Client: We are covering one face of a phage XkdN-like protein with a nanobody, and I want to know what makes the fit better. Both chains are numbered sequentially as shown.
Target: MEENRLPYETLKIGDTEYKLKISASSAIEIEKKTGKSLVAGMADFDKLETVTLYLWGALNRFQANIDVRKAQEIYDDYIDAGGDLSDMAEILFKTLTVSGFFKRQQAEKLLALAEKAESGAVQES
Starting binder: DVQLQASGGGSVQAGGSLRLSCVASQNIGFFYSVGWYRQVPGSQRERVALIVYSLIDYAGSVEGRFTISRDNAKNSIYLQMNNLKPEDSAVYYCRATKRGSYWGQGTQVTVSS

The two are predicted to dock like this:
Amino acid sequence: MEENRLPYETLKIGDTEYKLKISASSAIEIEKKTGKSLVAGMADFDKLETVTLYLWGALNRFQANIDVRKAQEIYDDYIDAGGDLSDMAEILFKTLTVSGFFKRQQAEKLLALAEKAESGAVQES
Amino acid sequence: DVQLQASGGGSVQAGGSLRLSCVASQNIGFFYSVGWYRQVPGSQRERVALIVYSLIDYAGSVEGRFTISRDNAKNSIYLQMNNLKPEDSAVYYCRATKRGSYWGQGTQVTVSS
């Protein structure tokens, strides 16, 4: 794949293609709504509310007049086309990377954030 | 709960290769952080390789020799170990983490001089 002059991620749903990138203003709104930093909120990518909020922020840079409800409809279209929540979460992770909110951060740091979200969990053998 | 079954260990001469496999009892897709750890008797278990989301990290002692990968369709995690050294001898454990951490039972790797 050739380099892009304005890096972004792509969401393809059938014949429709969306360019994804999260602006600073959208990131701030996401942080306000989640109460977490943009990166820490990735621990909740197994929750539809979080995923569709991040998808909203990812759509805003290149697509006009996207609100959260429209982002939820686009998510539904993605599911109808054969995608799933895990696939969307991966796309959003890549979008955060190309948007410059983290680069090659150490995997240890991200693992620590994921483990912190486990507070109170009990594993029985 | 996720059950993890590790396999692929064995004995090999220095300079050889082994491929470890770890099969999960359920889908461990993108949401699980996965990794391989190793332990020799009397020492702390040490991290060897991690995949967290799509980021990969290796311990310095194995860089360039080991490759972690995952196949989400097969619920599997792999560790390709090349140019093995006697210092790599250990019990190797796979780990999957999301809200809880789950460990495989371990597989022994023994590298002879």
What does the covered surface look like?

Consultant: It is mostly helical. The target offers a greasy strip (L85, A89, F93, L110, L111, A114), acids around it (E108, E115, E118), and a loop running from F45 through D46 to K47. F102 and K103 sit in a second loop. Everything here, poses and outcomes alike, is a structure prediction model's opinion of the interface, not a laboratory measurement. For the starting binder, our first reference, the model gives no pose worth trusting.

Client: Does Y32F + L55H + D57I strengthen the binding of the binder to the target? Y32 is in CDR1, the other two in CDR2.

Consultant: No, binding is predicted to get weaker, so the reference stays. The edits remove a hydroxyl, swap a greasy side chain for histidine, and replace an acid with isoleucine. With no reliable pose before or after, the contacts can't say why.

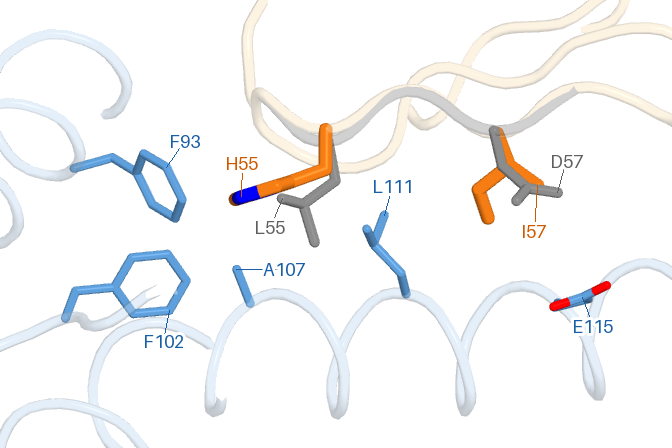
Close-up of L55H and D57I, the old binder laid onto the new pose, with old side chains gray, new ones orange, and target residues F93, F102, A107, L111 and E115 blue. Throughout, dashed lines are the polar contacts of just the one model drawn; the discussion ignores those that don't recur across predictions.

Client: Real talk, is S54W in CDR2 bad news for binding?

Consultant: Yes, predicted binding suffers, and the reference is unchanged. A small polar side chain becomes a large aromatic one. The pose is unreliable on both sides of the edit, so the cause stays open.

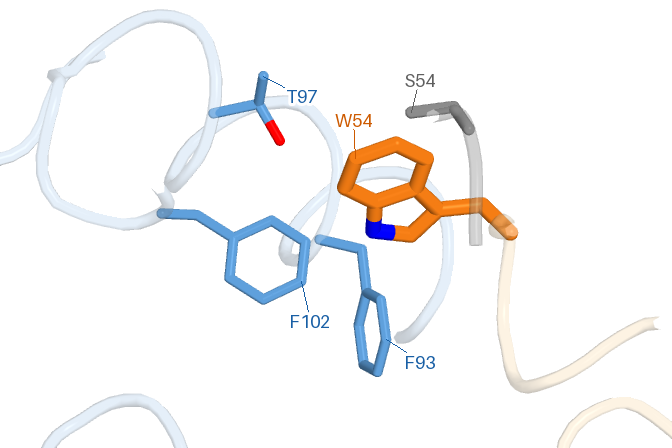
Close-up of S54W with target residues F93, T97 and F102.

Client: Predict the outcome of F30L + D57I on complex formation with the target. That is one edit in CDR1 and one in CDR2.

Consultant: Complex formation is predicted to be strongly favoured, and this candidate becomes the reference. A usable pose now appears: L30 rests against the target's S86, and I57 against its E108. Removing D57's negative charge near that acid may help. Still, the edits came together, and D57I was also in the first candidate, which lost.

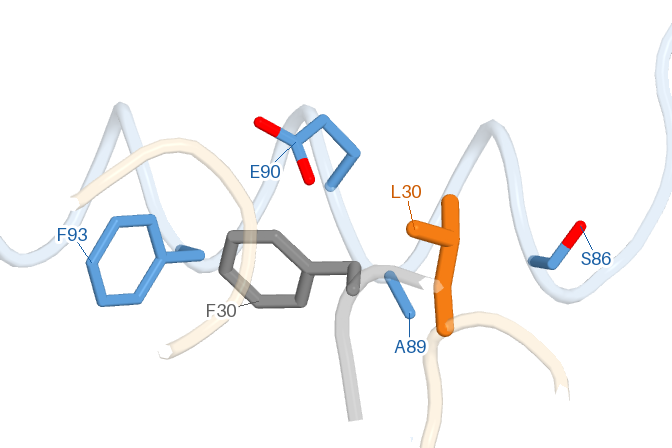
Close-up of F30L with target residues S86, A89, E90 and F93.

Client: Does S33W, in CDR1, strengthen the binding?

Consultant: No, binding is predicted to get weaker, and the reference holds. S33 had no steady contact; W33 reaches the target's M42 and A43. Around it, the binder's Y53 gives up A89 and E90 for F45 and a hydrogen bond to the backbone of M42, while R99 loses A43. Perhaps so bulky a ring disturbs more than it adds.

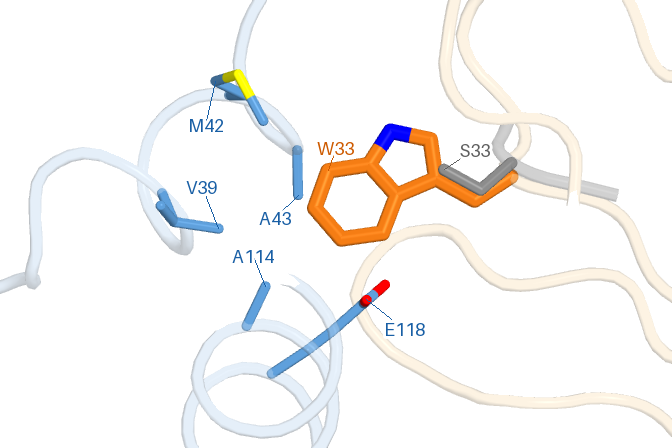
Close-up of S33W with target residues V39, M42, A43, A114 and E118.

Client: Real talk, is Y32F on its own bad news for binding?

Consultant: No, good news: predicted binding rises, and the edit is carried forward. Y32 had no steady contact, whereas F32 nestles against the target's A43, L110, L111 and A114. Losing the polar hydroxyl probably suits that greasy patch. S33 also gains L111, although L30 lets go of S86 and F31 of F45 and D46.

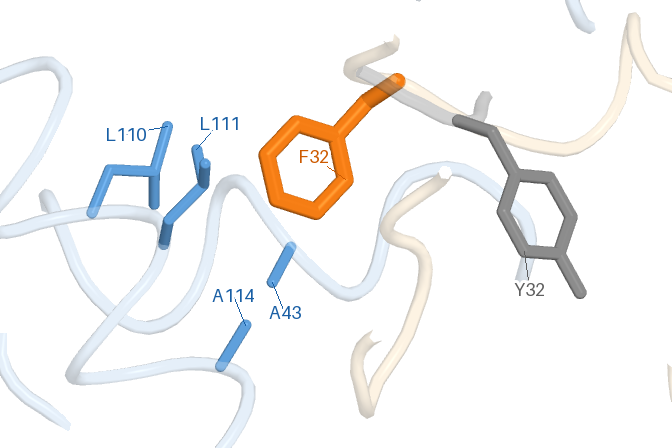
Close-up of Y32F, the old binder laid onto the new pose, with target residues A43, L110, L111 and A114.

Client: Predict the outcome of L50W + L55E, both in CDR2.

Consultant: Complex formation is predicted to be strongly disfavoured; the reference stays. W50 keeps L50's contact with the target's L111. E55 keeps F93 but trades R104 for F102. Elsewhere, R95 gains a salt bridge with E118, while R47 loses one with E108 and S54 loses a backbone hydrogen bond to E90. A charge set among phenylalanines may be costly, but the two edits can't be separated.

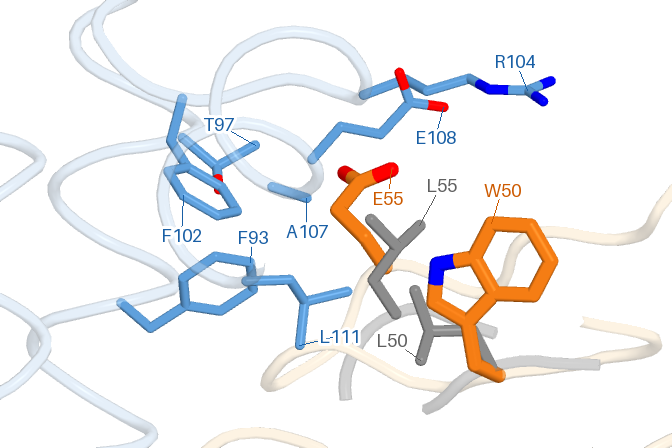
Close-up of L55E and L50W with target residues F93, T97, F102, R104, A107, E108 and L111.

Client: Does S54H strengthen the binding?

Consultant: No, it is predicted to weaken it, and the reference is kept. S54 hydrogen-bonds to the target's E90 through both its backbone and its side chain. H54 loses both, gaining a hydrogen bond to T97 and contact with F93 and K94. The larger ring may simply fit worse than serine.

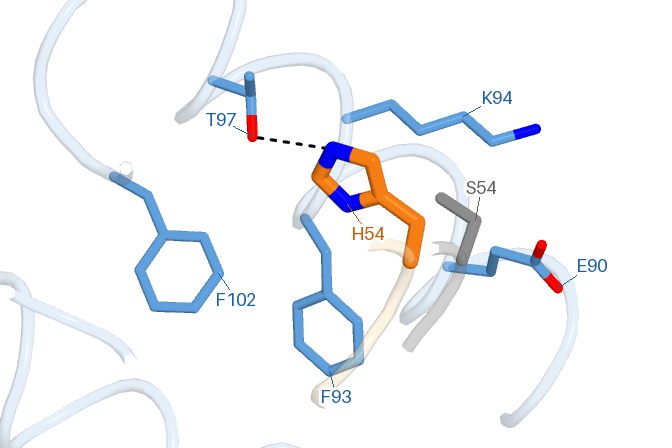
Close-up of S54H with target residues E90, F93, K94, T97 and F102.

Client: Real talk, is S33Q + R95S + S101R bad news? The last two are in CDR3.

Consultant: Yes, predicted binding suffers badly, and the reference stands. R95 had salt bridges with the target's E108 and E115 and lay against L111; S95 has no steady contact. Q33 only grazes L111, which S33 had covered, and R101 loses S101's hydrogen bond to E115. The pose shifts too. Losing R95's positive charge beside two acids is a likely contributor, though no single edit is isolated.

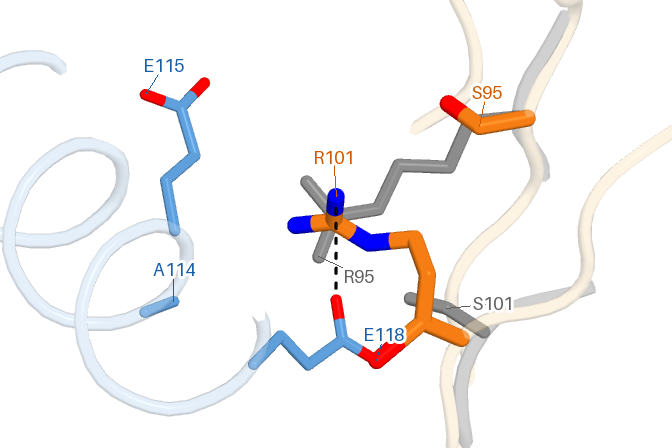
Close-up of S101R and R95S, the old binder laid onto the new pose, with target residues A114, E115 and E118.

Client: Predict the outcome of I56E + S101K, one edit in CDR2 and one in CDR3.

Consultant: Complex formation is predicted to be strongly disfavoured, with no change of reference. Position 56 only brushes the target's R104 either way. K101 lies against E115, where S101 had hydrogen-bonded, and Y53 loses E90. These contacts don't explain so large a drop, since lysine beside glutamate looks reasonable on charge.

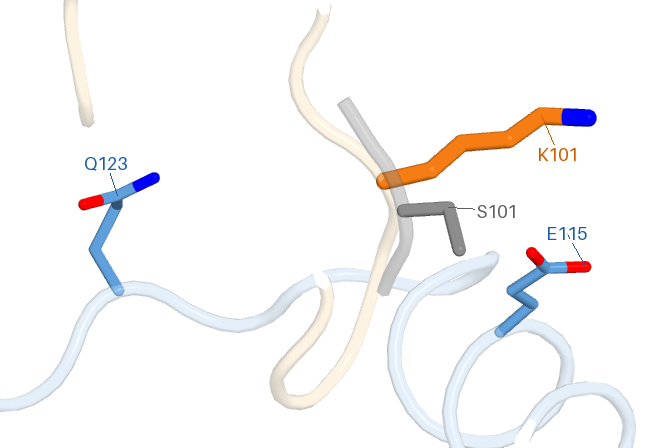
Close-up of S101K with target residues E115 and Q123.

Client: Does S33D + Y102G strengthen the binding?

Consultant: No, binding is predicted to get much weaker, so the reference remains. S33 sits against the target's L111, while Y102, in CDR3, has no steady contact. With the edits, the model loses its trust in the pose. An acid facing leucine is a plausible culprit, but Y102G came along with it.

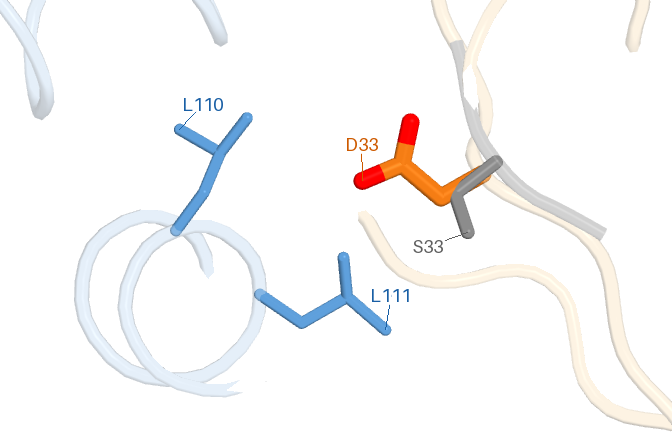
Close-up of S33D, the variant laid onto the earlier design's pose, with target residues L110 and L111.

Client: Real talk, is S54K bad news for binding?

Consultant: Yes, predicted binding drops sharply, and the reference is retained. S54's two hydrogen bonds to the target's E90 give way to a pose too uncertain to read. Lysine's charge ought to suit E90, so its greater size is the likelier problem.

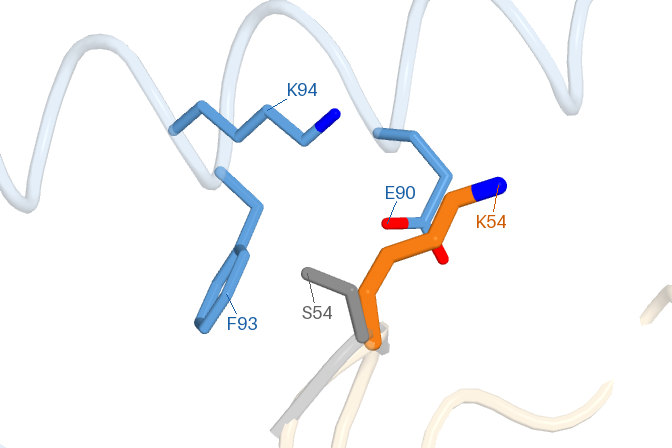
Close-up of S54K, the variant laid onto the earlier design's pose, with target residues E90, F93 and K94.

Client: Predict the outcome of L50Q + R99K, in CDR2 and CDR3.

Consultant: Complex formation is predicted to be strongly disfavoured; the reference is untouched. L50 touches the target's L111. R99 forms salt bridges with D44 and D46, despite the like charge of K47 nearby. The edited pose can't be trusted. Lysine keeps the positive charge, so charge alone doesn't account for the loss, and the cause stays open.

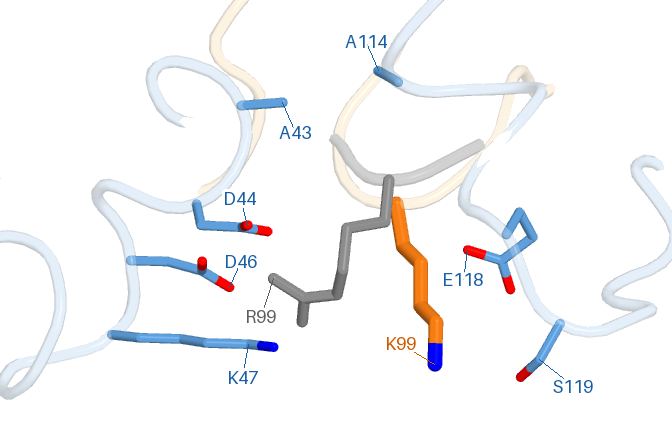
Close-up of R99K, the variant laid onto the earlier design's pose, with target residues A43, D44, D46, K47, A114, E118 and S119.

Client: Does G29S + R95Y, in CDR1 and CDR3, strengthen the binding?

Consultant: No, binding is predicted to get much weaker, and the reference stays. Position 29 skims the target's S86 before and after. Y95 has no steady contact, so R95's salt bridges with E108 and E115 are gone. The pose moves, with L30 gaining D46, L85 and S86 while F32 loses L110. Tyrosine lacks the positive charge those acids probably favour.

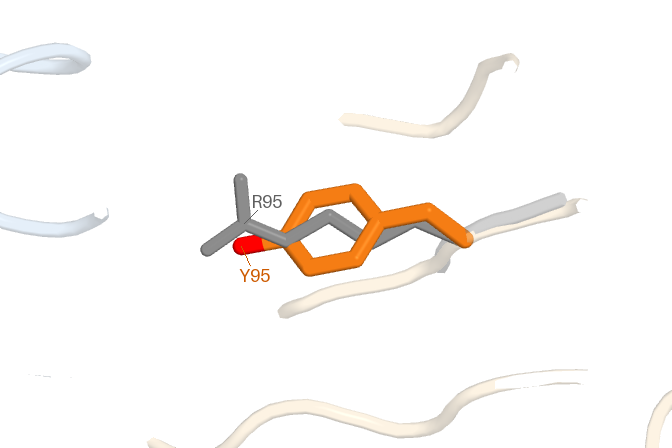
Close-up of R95Y, the old binder laid onto the new pose, with no target residue close enough to be drawn.

Client: Real talk, is I57T + T97S bad news? They sit in CDR2 and CDR3.

Consultant: Yes, predicted binding falls sharply, and the reference is kept. I57 had lain against the target's R104 and T97 against L111; neither replacement keeps a steady contact. S33 also loses L111. Both new side chains are smaller, which may leave the surface poorly filled, but their effects can't be split.

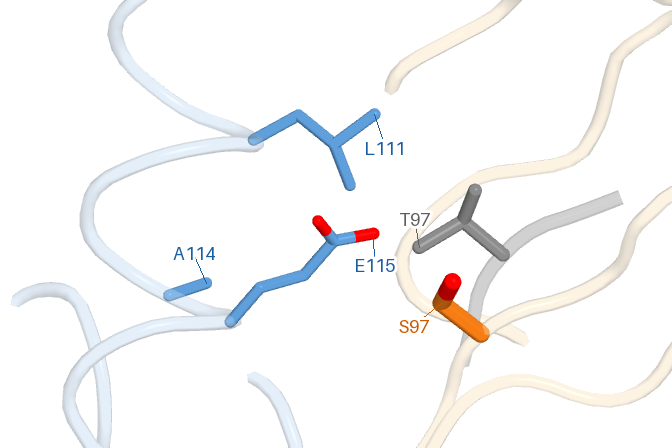
Close-up of T97S with target residues L111, A114 and E115.

Client: Predict the outcome of F32D on complex formation.

Consultant: Complex formation is predicted to be strongly disfavoured, so the reference holds. F32 covers the target's A43, L110, L111 and A114; with D32 the pose is no longer dependable. A negative charge is probably a poor match for that greasy patch, and here the edit stands alone.

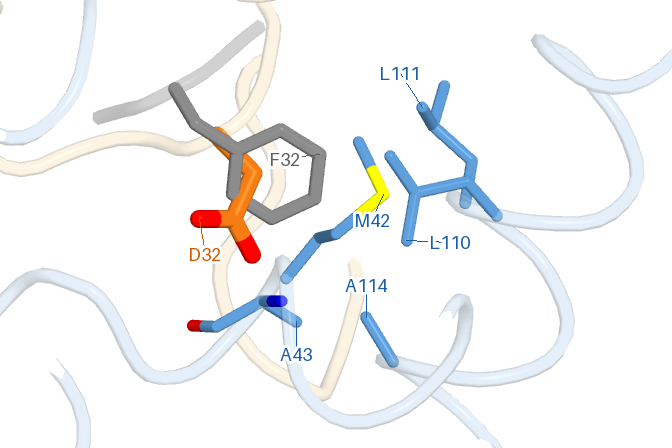
Close-up of F32D, the variant laid onto the earlier design's pose, with target residues M42, A43, L110, L111 and A114.

Client: Does F32Y + R99V + Y102F strengthen the binding? The first edit restores the original tyrosine.

Consultant: No, binding is predicted to get much weaker, with the reference unchanged. F32 had its greasy contacts, R99 its salt bridges with the target's D44 and D46, and Y102 nothing steady. The new pose is unreliable. Valine can't offer R99's charge, and tyrosine brings back a hydroxyl; either could matter.

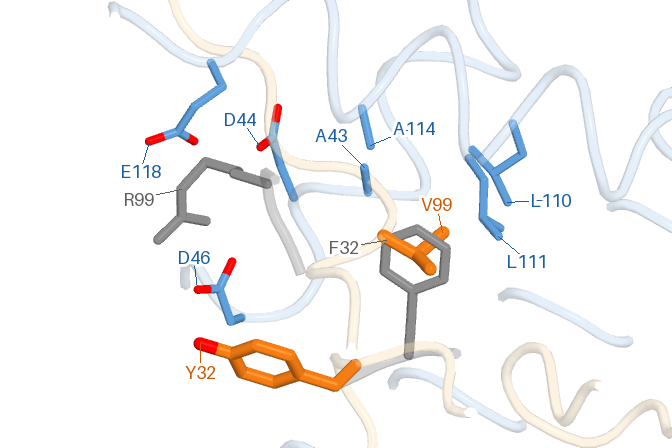
Close-up of R99V and F32Y, the variant laid onto the earlier design's pose, with target residues A43, D44, D46, L110, L111, A114 and E118.

Client: Real talk, is V34I + L50N + L55H bad news? V34 is in CDR1, the others in CDR2.

Consultant: No, good news: predicted binding rises, and all three edits enter the reference. Position 34 has no steady contact either way, and N50 still meets the target's L111. L55 touched F93 and R104; H55 hydrogen-bonds to T97 and to the backbone of F102 and R104, and also lies against K103 and A107. Histidine can make both polar and ring contacts, which may help. The pose shifts, however, and the edits aren't isolated.

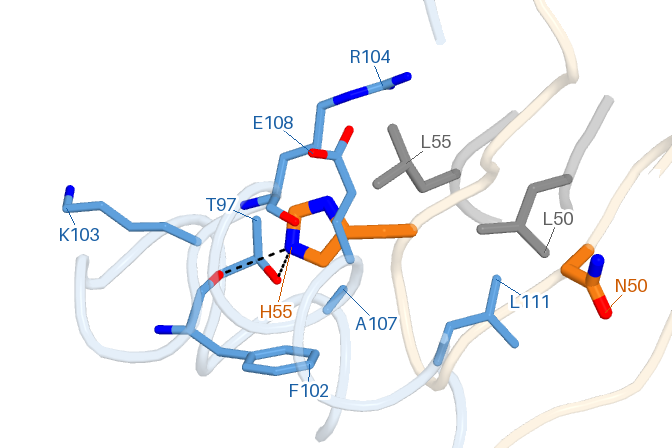
Close-up of L55H and L50N with target residues T97, F102, K103, R104, A107, E108 and L111.

Client: Predict the outcome of S33F + G100R, in CDR1 and CDR3.

Consultant: Complex formation is predicted to be favoured, and both edits are carried forward. S33 only grazed the target's L111; F33 covers L110, L111 and A114. F32 moves from L110 to F45 and A89. R100, like G100, has no steady contact. A greasy ring on a greasy patch is the likeliest reason, though G100R can't be ruled out.

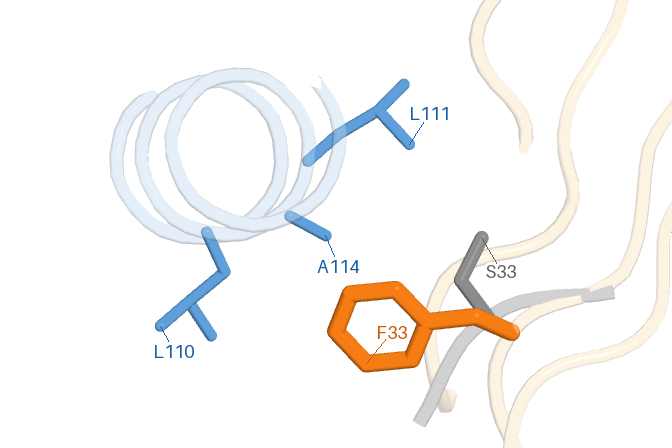
Close-up of S33F with target residues L110, L111 and A114.

Client: Does G29F + S101H, again in CDR1 and CDR3, strengthen the binding?

Consultant: No, binding is predicted to get weaker, and the reference stays. F29 settles on the target's S86, but L30 loses S86 and L85. H101 swaps S101's hydrogen bond to E118 for one to the backbone of A114. The large F29 may crowd L30, though S101H could also contribute.

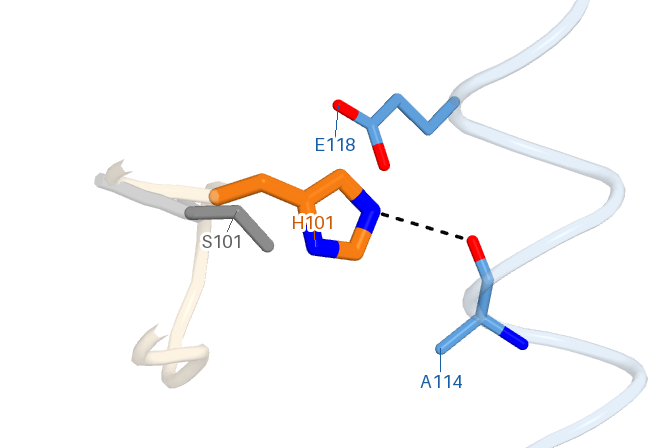
Close-up of S101H with target residues A114 and E118.

Client: Which design comes out on top, and what does this target want from a binder?

Consultant: The best is the candidate that added S33F + G100R, predicted to be far better than the starting binder, with a confident pose.
Final binder: DVQLQASGGGSVQAGGSLRLSCVASQNIGLFFFIGWYRQVPGSQRERVANIVYSHIIYAGSVEGRFTISRDNAKNSIYLQMNNLKPEDSAVYYCRATKRRSYWGQGTQVTVSS

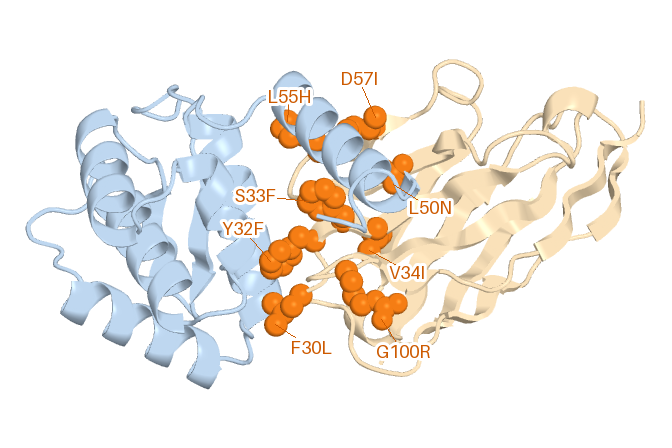
The whole final complex, target pale blue and binder pale orange, with the side chains that differ from the start as orange spheres.

Client: And the lessons?

Consultant: The predictions favor greasy side chains in CDR1. F32 has the firmest support: phenylalanine gains alone and aspartate fails alone. In the final pose it meets the target's F45, A89 and F93, while F33 covers L110, L111 and A114. At 33, tryptophan lost alone in an earlier reference, and glutamine and aspartate lost in company. L30 and I57 arrived together, so their credit is shared.

In CDR2, keep S54 small: tryptophan, histidine and lysine each lose alone. H55 suits the F102 to A107 stretch, but it won alongside N50 and I34, and it also appeared in the losing first candidate. N50 is tolerated there, while tryptophan and glutamine at 50 lost in company.

In CDR3, positive charge suits the target's acids. R95 pairs with E118 and R99 with D46, and every candidate replacing either one lost, always with other edits present. S101 hydrogen-bonds to E118; arginine, lysine and histidine there also lost in company. R47 and K98 form salt bridges with E115 and D46, but neither was varied.

Avoid acids against the greasy strip, bulk at 54, and giving up the arginines at 95 and 99. These are the model's preferences; whether any of these designs really binds is unknown.